How does a small binder cover a greasy patch while satisfying the charged groups around it? That is the problem posed by this PIN domain-containing protein from Streptosporangiaceae, where hydrophobic side chains lie beside an acidic C-terminal tail.

The target: MIPFGYVLDDTVLIELGRFDLDLHRFILMLDQGRVRTGVPAIALATAEAMLSPDQRRLIRGMMEALENIHLEVIASAAEAERLSEVLAQMEQPPDMAAAHTIAVAQHLDWPILTMSTPRWEAVKAHLPWRLELVHIHDLDD

The starting nanobody: QVQLVESGGGLVQAEGSLRLSCLVSGDVKRVHAMGWYRQAPGKQREFVARIILGVVITYADSVRGRFTISKDNSKKTLYLQMGSLQPEDTAVYYCRLRSSSSYWGQGTQVTVSS

All structures and outcomes here are computed predictions, untested by experiment. Residues are numbered sequentially along each chain, without an antibody numbering scheme. Each design mutates the parent sequence, meaning the best nanobody so far.

Problem: What happens with H32Q in CDR1 and R50N in CDR2?

Solution: The design comes out behind in the prediction. In the parent, His32 hydrogen-bonds to the target's Tyr6 and Glu132, and Arg50 to the target backbone at Leu139 and Asp140. Asparagine may be too short to reach that backbone, but the mutant has no reliable pose to check.

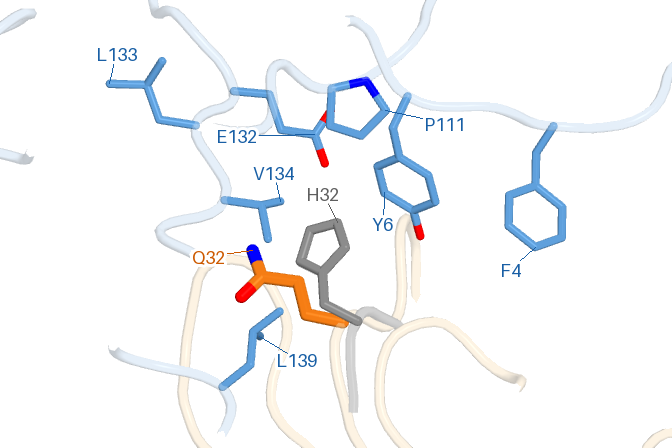
H32Q near target Tyr6, Glu132 and Val134, with the old side chain gray, the new one orange and target residues blue. These views use one predicted model apiece and draw its polar contacts as dashes; the text goes by what most predictions agree on, which may be fewer bonds.

Problem: How does L53Y in CDR2 fare alongside R96E in CDR3?

Solution: Predicted affinity is much lower, and no convincing complex emerges. The binder's Leu53 normally nestles among target Tyr6, Phe26, Leu30, Leu113 and Leu139, while its Arg96 hydrogen-bonds to the backbone of target Asp141. Tyrosine may crowd the hydrophobic pocket, and glutamate probably repels the tail.

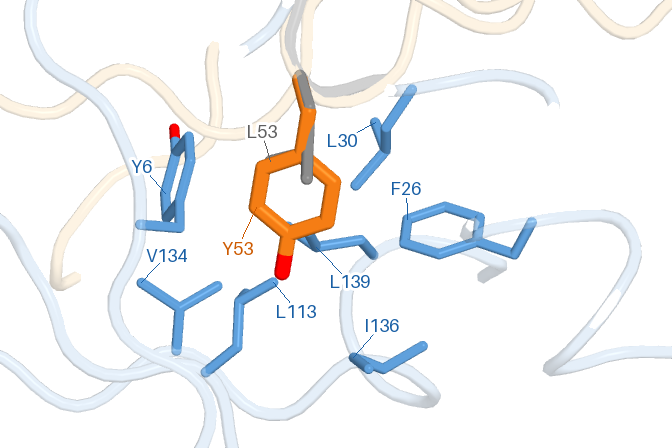
L53Y laid onto the parent pose, among target Tyr6, Phe26 and Leu30.

Problem: What about replacing two arginines, through R50E and the CDR3 mutation R98I?

Solution: This is expected to be a much weaker binder. Both arginines donate hydrogen bonds to the target's tail backbone, Arg98 doing so at Asp138. The mutant cannot be placed with confidence, plausibly because it loses two positive charges and gains a negative one beside several aspartates.

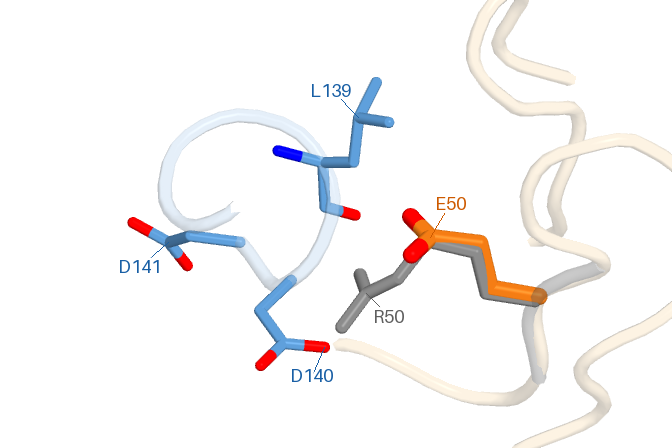
R50E on the parent pose, beside target Leu139, Asp140 and Asp141.

Problem: What if L53Y is paired with R30L in CDR1?

Solution: The pair falls far behind in the prediction, without a dependable pose. Leucine cannot make the salt bridges that binder Arg30 forms with target Asp109 and Glu132. Still, both designs containing Tyr53 fare badly, so the tyrosine could account for the loss.

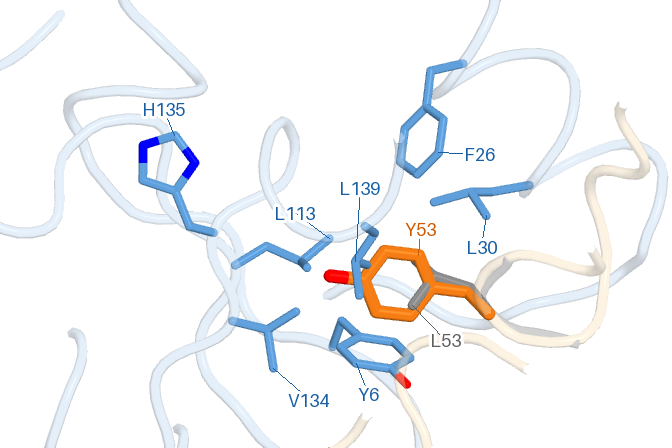
L53Y overlaid on the parent pose, near target Tyr6, Leu113 and Leu139.

Problem: How do two hydrophobic swaps in CDR2, L53I and V56F, compare with the parent?

Solution: Predicted affinity is lower. The parent's Val56 rests against Phe26 and Met29 on a target helix. Phenylalanine adds bulk there, while isoleucine branches closer to the backbone than leucine. Either could spoil the fit, though the new geometry is uncertain.

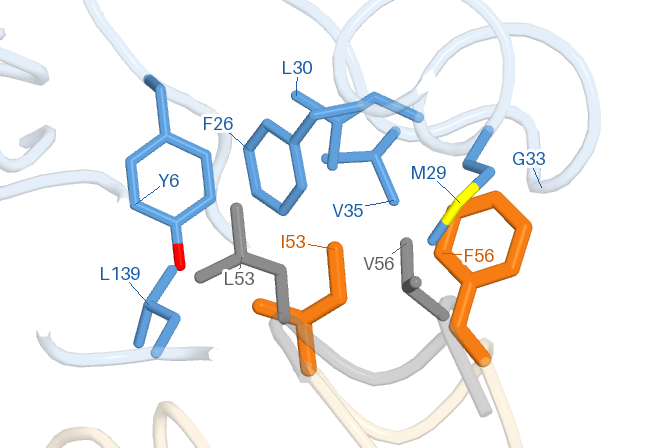
L53I and V56F with target Tyr6, Phe26, Met29 and Leu30.

Problem: What do two amides in CDR1, R30N and H32Q, do together?

Solution: This design comes out ahead in the prediction and becomes the parent sequence. Asn30 gives up arginine's salt bridges but still touches target Pro111. Gln32 loses histidine's hydrogen bonds and lies against target Val134 and Leu139. Meanwhile, binder Val28 and Val31 gain backbone hydrogen bonds to target Met1, and binder Arg98 packs against target Asp138. The new backbone pairing may outweigh the lost side-chain bonds.

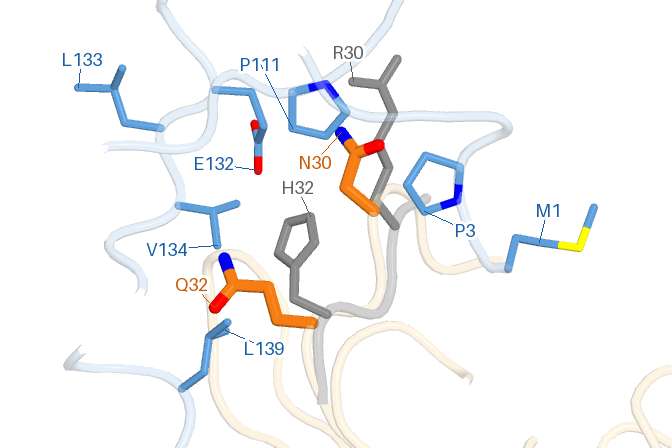
R30N and H32Q with target Met1, Pro111 and Val134.

Problem: How does the new parent respond to G54S and V56Y in CDR2?

Solution: Much weaker binding is expected, with no trustworthy pose. Binder Gly54 only grazes target Ile2, but glycine may permit a turn that serine resists. Tyr56, like the earlier phenylalanine, may be too large beside the target helix.

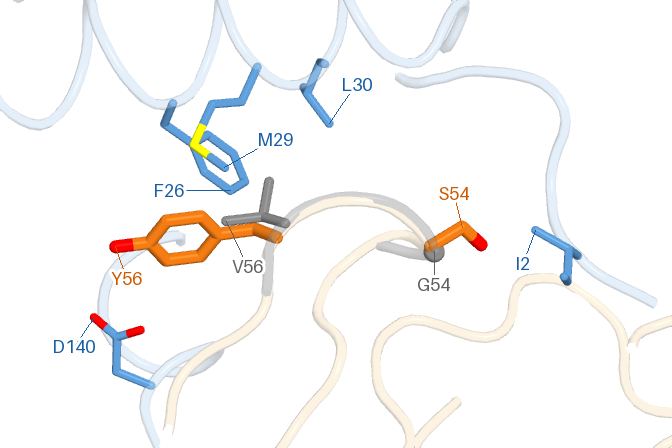
G54S and V56Y near target Ile2, Phe26 and Met29.

Problem: Where do V31T in CDR1 and R50N leave the design?

Solution: They leave it far behind in the prediction. The parent's Val31 packs against target Met1 and Ile2, and its Arg50 now forms a salt bridge with target Asp140. Threonine would put a hydroxyl in a greasy contact, and asparagine removes the charge. Without a credible pose, either explanation remains possible.

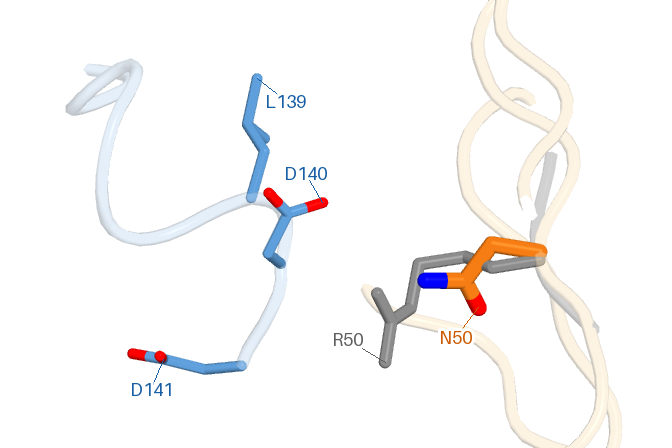
R50N placed on the parent pose, beside target Leu139, Asp140 and Asp141.

Problem: What comes of combining R50E with L53I?

Solution: Predicted affinity drops sharply, and the binder's placement is unresolved. Glu50 would face the like charge of target Asp140, while Ile53 would reshape the contact with target Tyr6, Phe26, Leu30 and Leu139. Their separate costs are unknown.

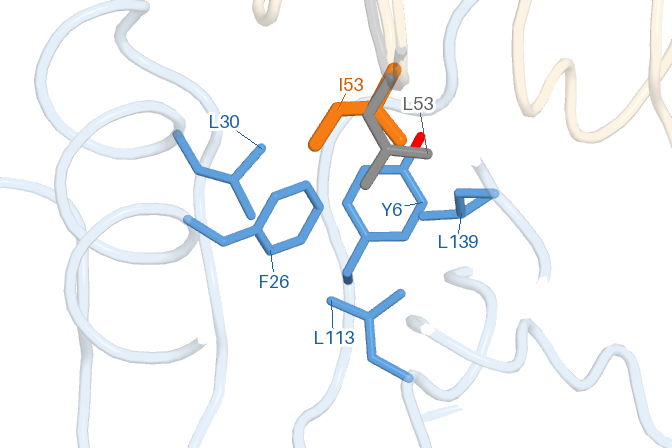
L53I on the parent pose, among target Tyr6, Phe26, Leu30 and Leu139.

Problem: What is the effect of A33V in CDR1 with S100R in CDR3?

Solution: This is expected to be a much stronger binder, and both mutations join the parent sequence. Neither old residue makes a steady target contact. Val33 now reaches target Leu139, while Arg100 forms a salt bridge with target Glu132 and lies against target Arg130 despite their like charges. Binder Asn30 also picks up target Pro3, although the Val28 hydrogen bond and Arg98 packing gained earlier disappear. Recruiting two idle positions plausibly explains the gain, but neither can be credited alone.

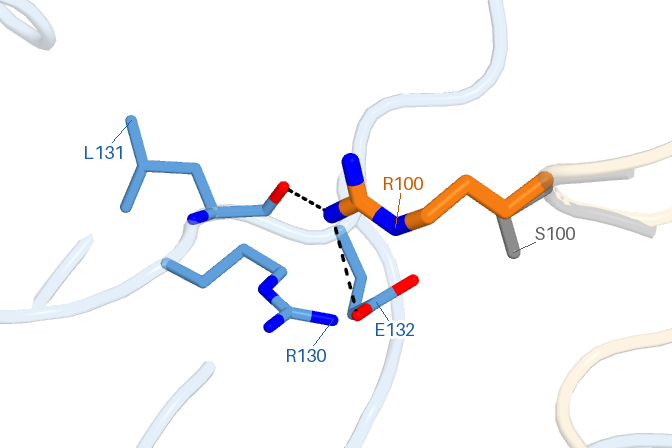
S100R beside target Arg130, Leu131 and Glu132.

Problem: How do N30Y and the CDR2 mutation I52V change things?

Solution: Predicted affinity is much lower. Tyr30 gains a hydrogen bond to target Asp109 and contact with Glu132, but loses Asn30's backbone bond to target Met1 and its contact with Pro3. Val52 touches target Phe26 and Leu139 as isoleucine does, with one carbon fewer. Lost backbone pairing or looser packing could be responsible.

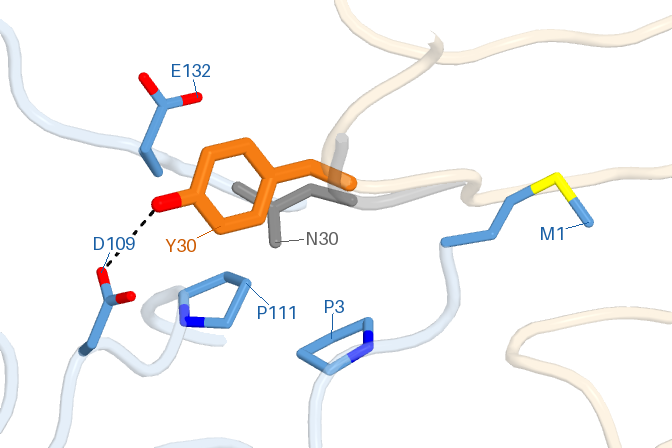
N30Y with target Met1, Pro3, Asp109 and Glu132.

Problem: And if CDR1 takes N30K and Q32V?

Solution: The design lands far behind in the prediction, lacking a well-defined complex. A long lysine might disturb the pairing with target Met1, and branched valine may not reproduce Gln32's fit against target Val134.

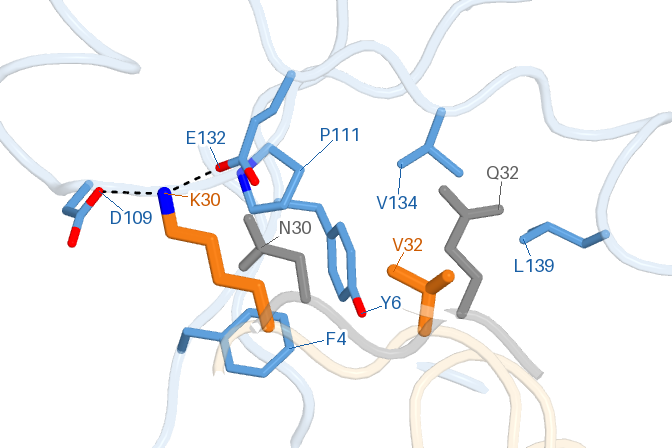
N30K and Q32V near target Pro111, Glu132 and Val134.

Problem: What follows from V31L together with R50Q?

Solution: A much weaker binder is expected, and it sits in a different pose. Leu31 loses valine's hold on target Met1 and Ile2. Gln50 leaves target Asp140 and merely brushes the target's Arg57 and Leu58. One or both original residues may help orient the nanobody.

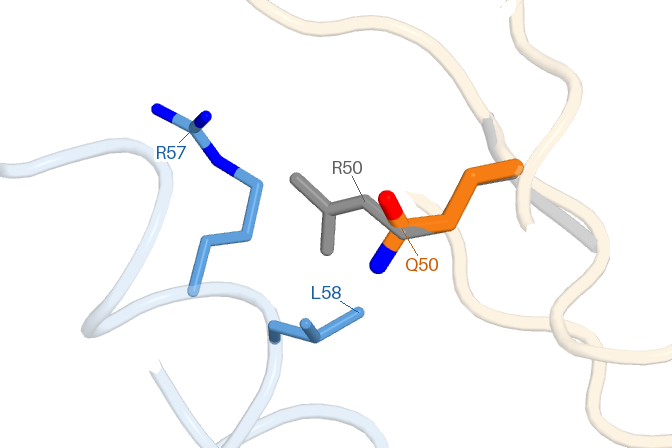
R50Q near target Arg57 and Leu58, with the old binder laid onto the new pose.

Problem: How does L53F fare with R98N?

Solution: Predicted affinity falls steeply, and no pose is convincing. In the parent, Arg98 bonds to the backbone of target Asp138 and forms a salt bridge with Asp141. Short, neutral asparagine cannot do both, and phenylalanine may strain the pocket around position 53.

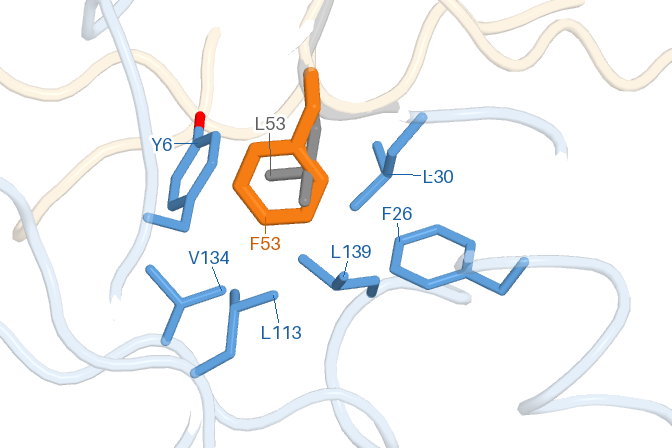
L53F laid onto the parent pose, among target Tyr6, Phe26 and Leu30.

Problem: What if L53F comes instead with the reversion R100S?

Solution: The design comes out far behind in the prediction. Phe53 keeps leucine's partners and adds target Leu113 and Val134, and binder Arg98 gains a salt bridge to target Asp138. However, Ser100 loses the bridge to target Glu132, and binder Val31 slips off target Ile2. This suggests that Arg100 matters, though phenylalanine may carry its own cost.

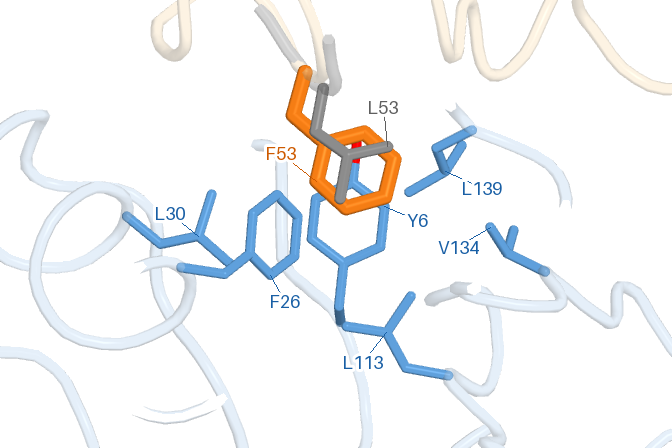
L53F with target Tyr6, Phe26, Leu113 and Val134.

Problem: What do V55I in CDR2 and R96Y bring?

Solution: Binding is expected to be much weaker, with no reliable placement. The parent's Val55 fits against target Leu30, Gly33 and Val35, where isoleucine may be too bulky. Tyrosine also cannot replace the salt bridge from Arg96 to target Asp141.

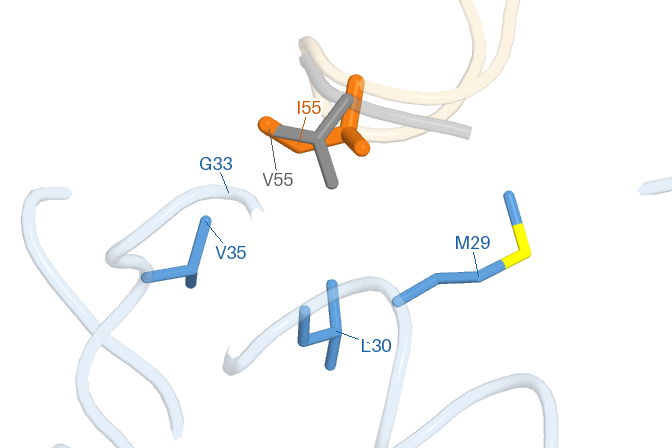
V55I beside target Leu30, Gly33 and Val35.

The best design overall carries R30N, H32Q, A33V and S100R. It comes out far ahead of the start in the prediction, with a moderately confident interface.

Its sequence: QVQLVESGGGLVQAEGSLRLSCLVSGDVKNVQVMGWYRQAPGKQREFVARIILGVVITYADSVRGRFTISKDNSKKTLYLQMGSLQPEDTAVYYCRLRSRSSYWGQGTQVTVSS

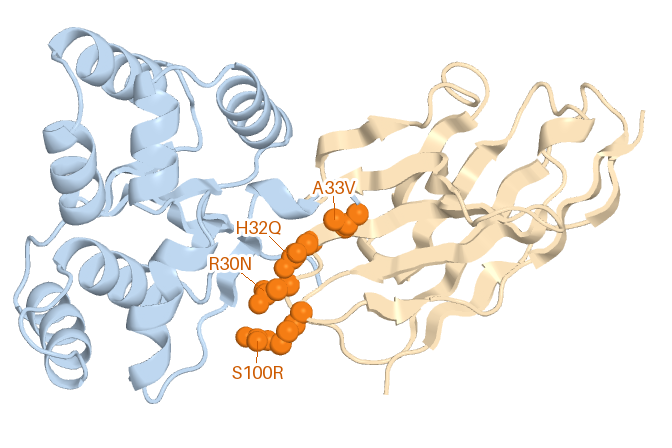
The final complex, target pale blue and binder pale orange, with mutated side chains as orange spheres.

For this target, the predictions favor a compact aliphatic center. The binder's Ile52, Leu53, Val55 and Val56 cover the patch around target Phe26, Leu30 and Leu139, with Val33 joining from CDR1. Around that center they favor long, positive side chains: binder Arg50, Arg96 and Arg98 along the acidic tail, Arg100 at target Glu132, and Lys29 in a salt bridge with target Asp109. In CDR1, modestly sized Asn30 and Val31 pair with the backbone of target Met1, while Gln32 rests on target Val134.

The changes to avoid appear to be aromatics at binder positions 53 and 56, neutral or acidic replacements for the tail-facing arginines, and bulk that disrupts CDR1's backbone pairing. Because every design changes two residues, these single-position preferences remain inferences.